User: What surface of the target does this antibody Fv cover? The target is listed as transcriptional regulatory protein RcsB factor, DNA binding protein.6A.

Target: MTNEVIWTKLVLERFVQLANLTEEEEIVIRTLAAGWSRVKQAMELNISISGIDRIISRLRKKYDEVQRLDPILPPRKRSVYGRNPEETRE

Starting Fv: VH: EVQLVESGGGLVKPGGSLKLSCAASGFTFSKYLMSWVRQSPEKRLEWVAEVNPDGSSTYYPDTLTGRFTISRDNAKNTLYLEMTSLRSEDTAMYYCASLEVGIDYWGQGTLVTVSA VL: DIVMTQSPSSLAVSVGEKVTMSCRSSQSLYIDFFEQDALAWFQQKPGQSPKMLIYWASTRHSGVPDRFTGSGSGTDFTLTISSVQAEDLAVYYCKQFRIGATFGGGTKLEIK

Computed backbone of the complex, before any changes:
């Protein structure tokens, strides 16, 4: 059993479940999570490097939209004043 | 209020076994990664085990091969750490925790002492 | 494995003084997708569990006073307390969370 960080794989699967990614977006995020470089992604997926960068930019936006819905998903951007991801105001 | 309450610590002889428990309340336990972190008498902090929300994947540092087993029971909101073949260097305060990124949940710890 | 090194191991200052402590990692903590460094700072007061002060290297956790500032990137990180208060007596730990979790050895802050 590998001792790699599990939150990255768990985060990936949860993000894919919540975000309604296109097939292209899903392939790009899965290859990124597998450690592929932009160059390898471009070569193997037949997408320009700038195309990969635009897809990753859209993925980050979709991540930020769903991140607030599930405490498993860590904030990508600096939060305002360190808010607790799970609110107890209910 | 979030609460994590550890139990099951105590004095044990080298080569012995112990099973720690952590009772969780005040948050949706089944949605969180859970961990055990220990603190030695020298105050060094060390992550020792982690389990994903549904309990299907467990993770350990390479230095703790094969002696510790983390598990969870989401129906009982309880985290476990089974420790075997205990050694004197395992003497520590064992904390139940959830520490992913901006999450800062800690218990008060349970003391495990391994001594002849 | 990522090794975390903190310095100094201890220091003593008077109330109102500025304190700076260092944390260095053996490899970069930057995570490209998040555009953040996977570094947190914890405070542990005597007899208590640790409490998070900073995550993502520079983001203050909820309720942490403005006098605590995290800075740095890559492999070199700093925690600064701009005007130390008596209640800041504690051991301060950094923690990487890029690959598993590794804590630094801690910096003990004493008040003269």
């Amino acid at each position: 059993m590998t001792n790699e960080v599990i939150w990255t794989k768990l985060v990936l699967e949860r993000f894919v479940q919540l975000a309604n990614l296109t097939e292209e977006e899903e392939i790009v995020i899965r290859t990124l999570a597998a450690g592929w470089s932009r160059v390898k992604q471009a070569m193997e997926l037949n997408i320009s490097i700038s195309g990969i960068d635009r897809i990753i930019s859209r993925l980050r936006k979709k991540y930020d939209e769903v991140q607030r819905l599930d405490p498993i998903l860590p904030p990508r951007k600096r939060s305002v004043y360190g808010r607790n991801p799970e609110e107890t105001r209910e | 209020e979030v609460q994590l309450v550890e139990s099951g610590g105590g004095l044990v002889k080298p080569g012995g076994s112990l099973k720690l428990s952590c009772a969780a309340s005040g948050f949706t336990f089944s949605k969180y990664l859970m961990s055990w972190v220990r603190q030695s008498p020298e105050k060094r902090l060390e992550w020792v085990a982690e389990v994903n929300p549904d309990g299907s994947s467990t993770y350990y540092p390479d230095t703790l091969t094969g002696r510790f087993t983390i598990s969870r029971d989401n129906a009982k909101n309880t985290l476990y750490l089974e420790m075997t073949s205990l050694r004197s260097e395992d003497t520590a305060m064992y904390y139940c925790a959830s520490l992913e990124v901006g999450i800062d949940y800690w218990g008060q710890g349970t003391l495990v002492t391994v001594s002849a | 494995d990522i090794v975390m090194t903190q310095s100094p191991s201890s220091l003593a200052v008077s109330v109102g003084e500025k304190v700076t402590m260092s944390c260095r990692s053996s490899q970069s903590l930057y995570i490209d997708f998040f555009e953040q460094d996977a570094l947190a700072w914890f405070q542990q007061k005597p007899g208590q569990s640790p409490k998070m002060l900073i995550y993502w290297a520079s983001t203050r956790h909820s309720g942490v006073p403005d006098r605590f500032t995290g800075s740095g990137s890559g492999t070199d990180f700093t925690l600064t307390i701009s005007s130390v208060q008596a209640e800041d007596l504690a051991v301060y730990y950094c923690k990487q969370f890029r690959i598993g979790a590794t804590f630094g050895g801690g910096t003990k802050l004493e008040i003269k």

Reply: It covers a helical surface and an adjoining loop. VH lies against target I6, W7, L10 and P74, while CDR-L1 of VL meets hydrophobic residues around target Y63, along with target R38, R60 and R76. Numbering is sequential along each chain. All structures and binding outcomes here are computed predictions, not measurements. Each step changes the template, meaning the best design so far.

User: What happens with VH E100→R and VL R60→I?

Reply: Predicted affinity rises sharply, and this becomes the template. VH E100 rested on target W7; the arginine hydrogen-bonds to the backbone of target V5 and contacts V5, I72 and P74. VL position 60, previously unengaged, bonds through its backbone to target R78. The pose also shifts, and neither change can be credited alone.

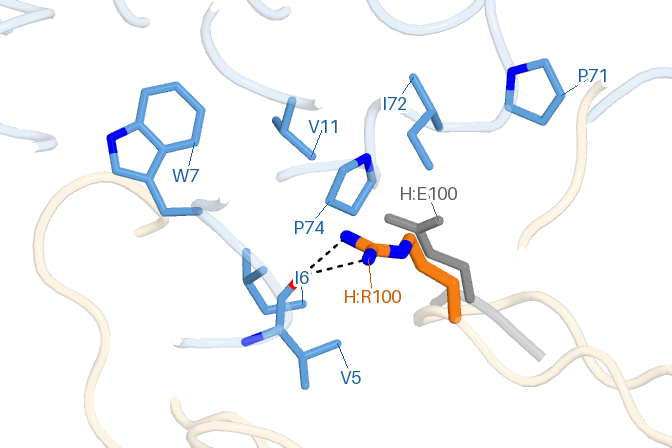
VH E100→R near target V5, W7, I72 and P74, with the old side chain gray, the new one orange and the target blue. Here and below, any dashes link polar atoms that lie close in one sampled model; the description keeps to bonds found in a majority of the models.

User: And VL F34→Y?

Reply: It is a far poorer predicted binder, with no reliable placement on the target. The phenylalanine sits among target I6, W7, Y63, P74 and R76, where an added hydroxyl may be crowded or lack a partner.

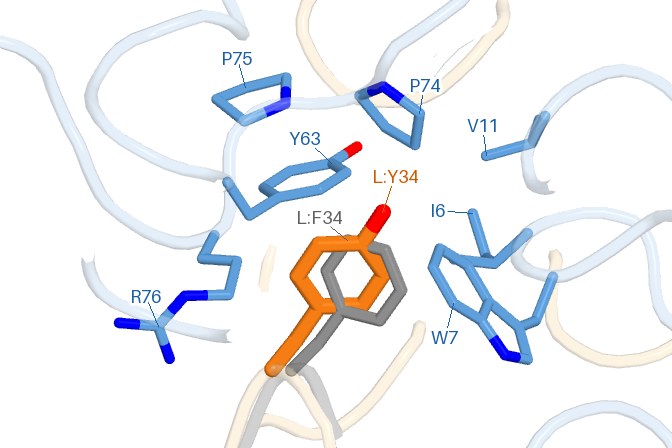
VL F34→Y laid onto the template's pose, among target W7, Y63, P74 and R76.

User: What about VH Y105→A with VL T59→I?

Reply: The pair is expected to hurt badly. VH Y105 only grazed target N84, while VL T59 lay against target R78. The model cannot place the variant with confidence, so the responsible change is unclear.

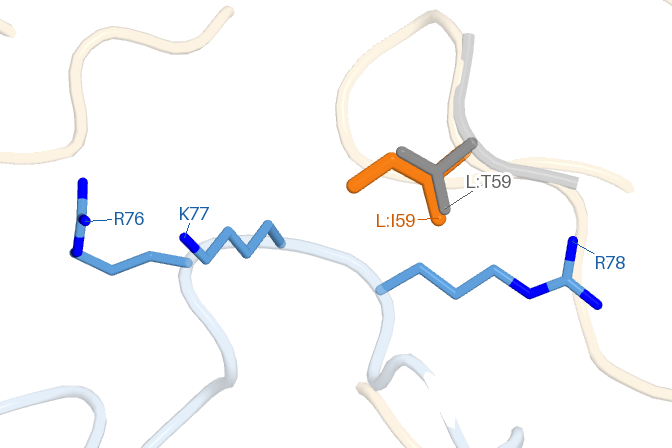
VL T59→I superimposed on the template's pose, beside target R76, K77 and R78.

User: What does VL F33→Y do?

Reply: It is predicted to impair binding greatly, leaving no trustworthy pose. The pocket around VL F33, lined by target I29, L32, L59 and Y63, probably has no room or partner for a hydroxyl.

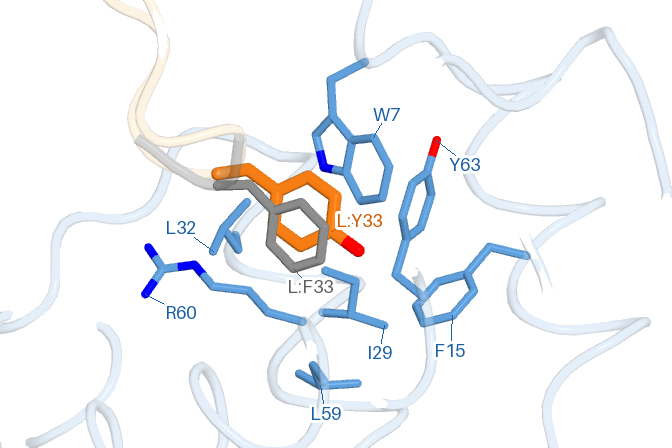
VL F33→Y placed on the template's pose, among target I29, L32, L59 and Y63.

User: How does VL fare with D32→Q, E35→G, I60→R and R98→T?

Reply: The Fv is much less likely to bind, by the model, and its position becomes uncertain. VL D32 formed salt bridges with target R38 and R60, and VL E35 with target R60 and R76. Losing those charges is a plausible cause, though the step also alters VL I60, bonded to target R78, and VL R98, which skimmed target E4 and V5.

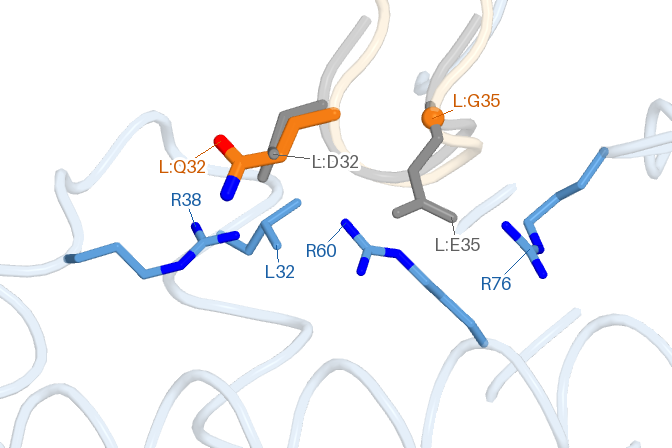
VL D32→Q and E35→G laid onto the template's pose, with target R38, R60 and R76.

User: Suppose the changes are VH Y105→M and VL G100→D?

Reply: Predicted affinity falls steeply. The methionine trades a faint contact with target N84 for packing against P85. VL G100 brushed target N3 and V5, and the aspartate still brushes V5. Elsewhere, VH K31 and L33 lose target P71 and I72, but new hydrogen bonds appear, so the contacts give no clear explanation.

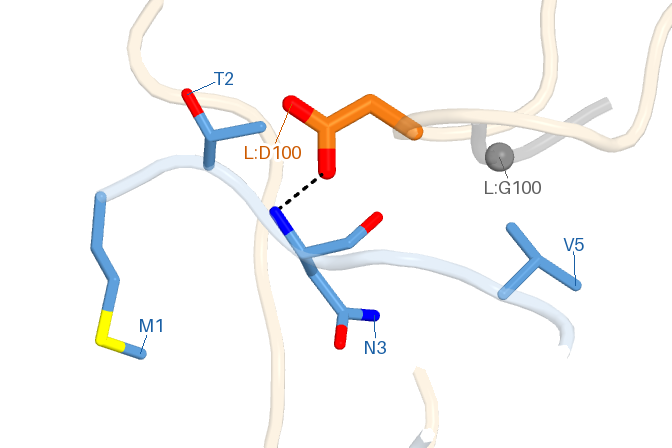
VL G100→D beside target M1, T2, N3 and V5.

User: What of VH F27→R, K31→L, Y32→I and P53→Y?

Reply: Together they are predicted to impair binding severely. VH K31 and Y32 lay against target P71, and VH F27 grazed target E86; none of their replacements holds a contact. The new tyrosine keeps the proline's contact with target L10 but loses I72, and the pose moves. Uncovering the nonpolar target P71 and I72 may be the cost.

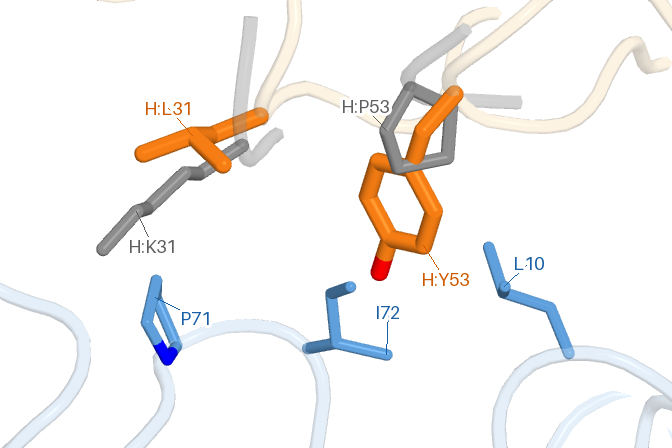
VH K31→L and P53→Y with target L10, P71 and I72.

User: And VH F27→I with VL I99→N?

Reply: This is a much poorer predicted binder. VH position 27 goes from grazing target E86 to resting against it, VL position 99 stays loosely near the target's N-terminus, and VH I103 gains target P71. These contacts do not account for the drop.

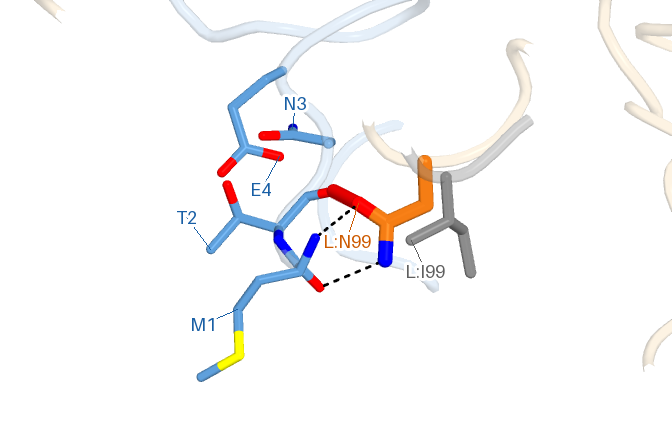
VL I99→N near target M1, T2, N3 and E4.

User: What comes of VH T28→S plus VL D32→F, F33→L and Y55→R?

Reply: Predicted affinity falls a long way, and no dependable pose emerges. VH T28 hydrogen-bonded to target E86, and VL Y55 skimmed target P75 and R78. The step also removes the salt bridges of VL D32 and the ring of VL F33, which nestled among target I29, L32, L59 and Y63. Those losses look costly, but this step cannot separate them.

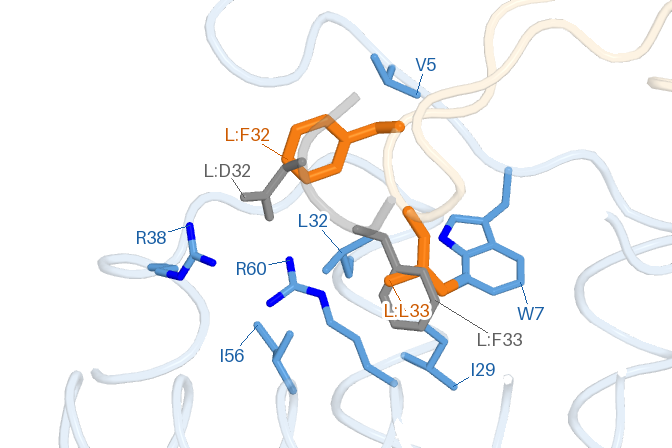
VL F33→L and D32→F with target I29, L32, R38 and R60.

User: How about VL I99→V?

Reply: Predicted affinity is about unchanged, so the template stays. Light contact with target M1, T2 and E4 gives way to light contact with N3, suggesting that the lost methyl group contributes little.

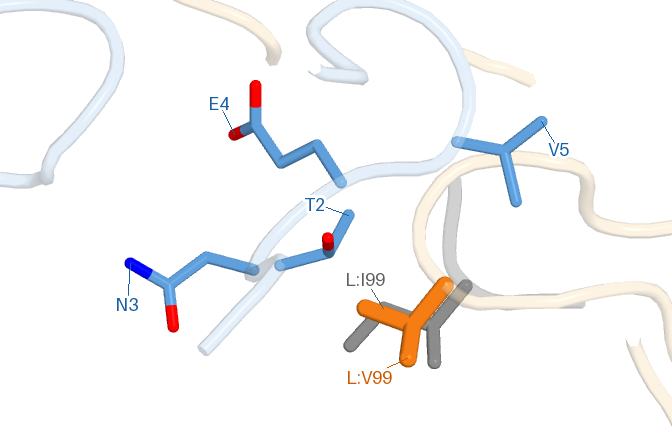
VL I99→V beside target T2, N3, E4 and V5.

User: And VL F33→L alone?

Reply: By the model, it is far less likely to bind, with no convincing pose. The phenylalanine touches target W7, I29, L32, L59, R60, Y63 and R76. Leucine is hydrophobic too, but probably cannot fill that space as a flat ring does.

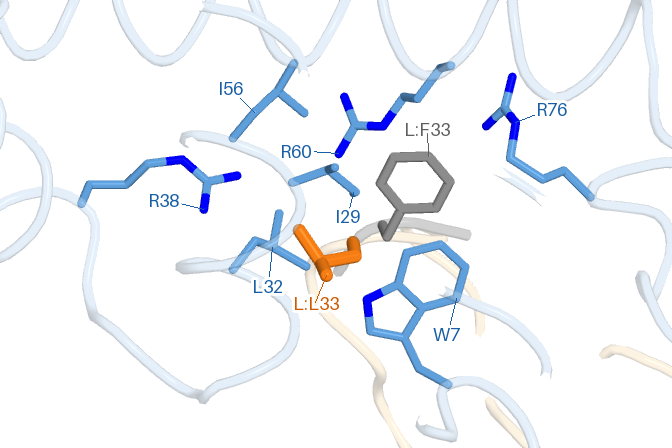
VL F33→L overlaid on the template's pose, among target W7, I29, L32 and R60.

User: What does VL Y55→Q do?

Reply: This framework change is expected to hurt greatly. The tyrosine brushed target P75 and R78; glutamine brushes target Y81 and G82 instead. VH K31 and L33 also lose target P71 and I72, so the ring may support the interface indirectly.

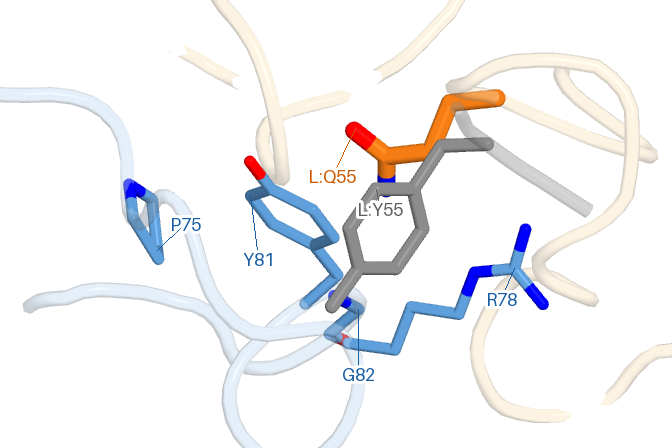
VL Y55→Q with target P75, R78, Y81 and G82.

User: What about VH G102→N?

Reply: It is a better predicted binder and becomes the template. Glycine made no lasting contact, whereas asparagine rests against target P75. VH I103 gains target P85, and VH D104 forms a salt bridge with target R83, although that arginine also nears the positive VL K51. The added CDR-H3 contacts may outweigh this repulsion.

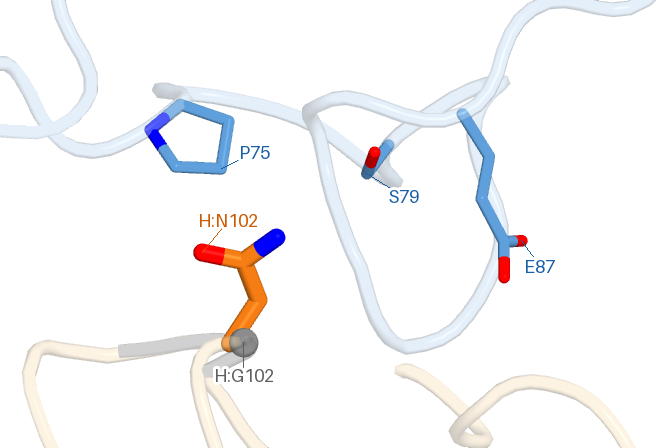
VH G102→N near target P75, S79 and E87.

User: And VL I99→K?

Reply: The variant is about as likely to bind, by the model, and the template is kept. A glancing contact moves from target N3 to V5. The position seems exposed enough to accept a positive charge.

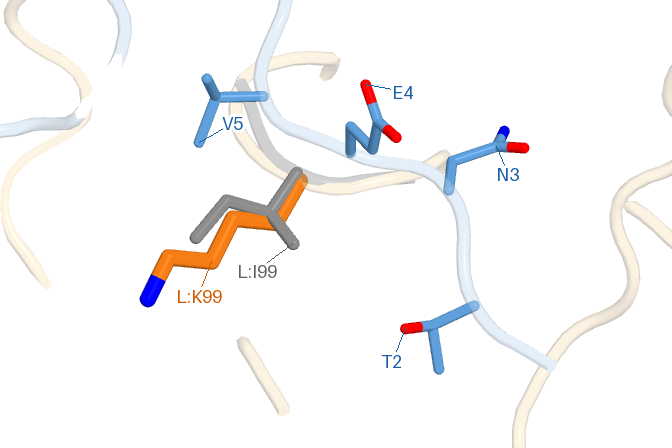
VL I99→K beside target T2, N3, E4 and V5.

User: What happens with VH N52→S and R100→E, plus VL I60→R and I99→K?

Reply: The combination is predicted to improve binding and becomes the template. Serine settles against target L10, which asparagine only grazed. VH E100 gives up the arginine's bond to target V5 and lies on W7 and I72. VL R60 keeps the backbone bond to target R78, and VL position 99 again drifts from target N3 to V5. As the pose shifts, VH gains contacts with target I6 and W7 and loses others at N84 and E86. Both changes from the first step are reversed, so neither is essential here, and the gain cannot be assigned to any single change.

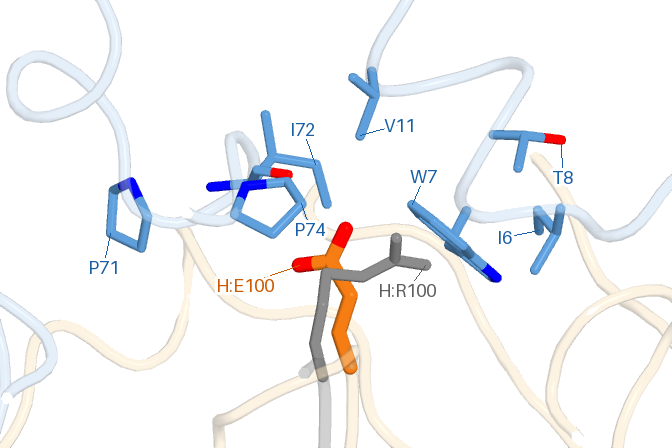
VH R100→E among target I6, W7, I72 and P74.

User: Which design is best overall?

Reply: The template from that last step is a far better predicted binder than the start, and its interface is modelled with confidence. It differs from the start by VH N52→S, VH G102→N and VL I99→K.

Final Fv: VH: EVQLVESGGGLVKPGGSLKLSCAASGFTFSKYLMSWVRQSPEKRLEWVAEVSPDGSSTYYPDTLTGRFTISRDNAKNTLYLEMTSLRSEDTAMYYCASLEVNIDYWGQGTLVTVSA VL: DIVMTQSPSSLAVSVGEKVTMSCRSSQSLYIDFFEQDALAWFQQKPGQSPKMLIYWASTRHSGVPDRFTGSGSGTDFTLTISSVQAEDLAVYYCKQFRKGATFGGGTKLEIK

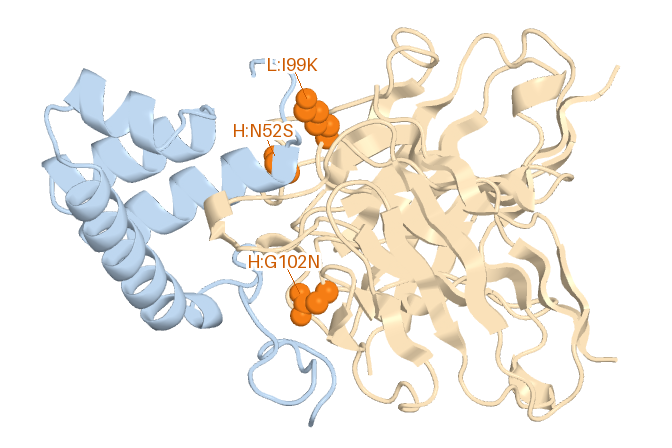
The whole final complex, with the target pale blue, the binder pale orange and the side chains that differ from the start as orange spheres.

User: What does this target want from a binder?

Reply: The predictions favor a CDR-L1 with two phenylalanines flanked by acids. VL F33 fills the pocket of target I29, L32, L59 and Y63, VL F34 lies among target W7, Y63 and P74, and VL D32 and E35 pair with target R38, R60 and R76.

On VH, they favor covering the nonpolar target I6, W7, L10, P71 and I72 with K31, Y32, L33 and P53, and asparagine over glycine at position 102, against target P75. VH S52 is favored only as part of a combination, while VL position 99 accepts isoleucine, valine or lysine.

They argue against tyrosine at either CDR-L1 phenylalanine, leucine at VL position 33 and glutamine in place of VL Y55. Removing the CDR-L1 acids or uncovering target P71 also looks unfavorable, though that evidence comes from steps that alter several things at once.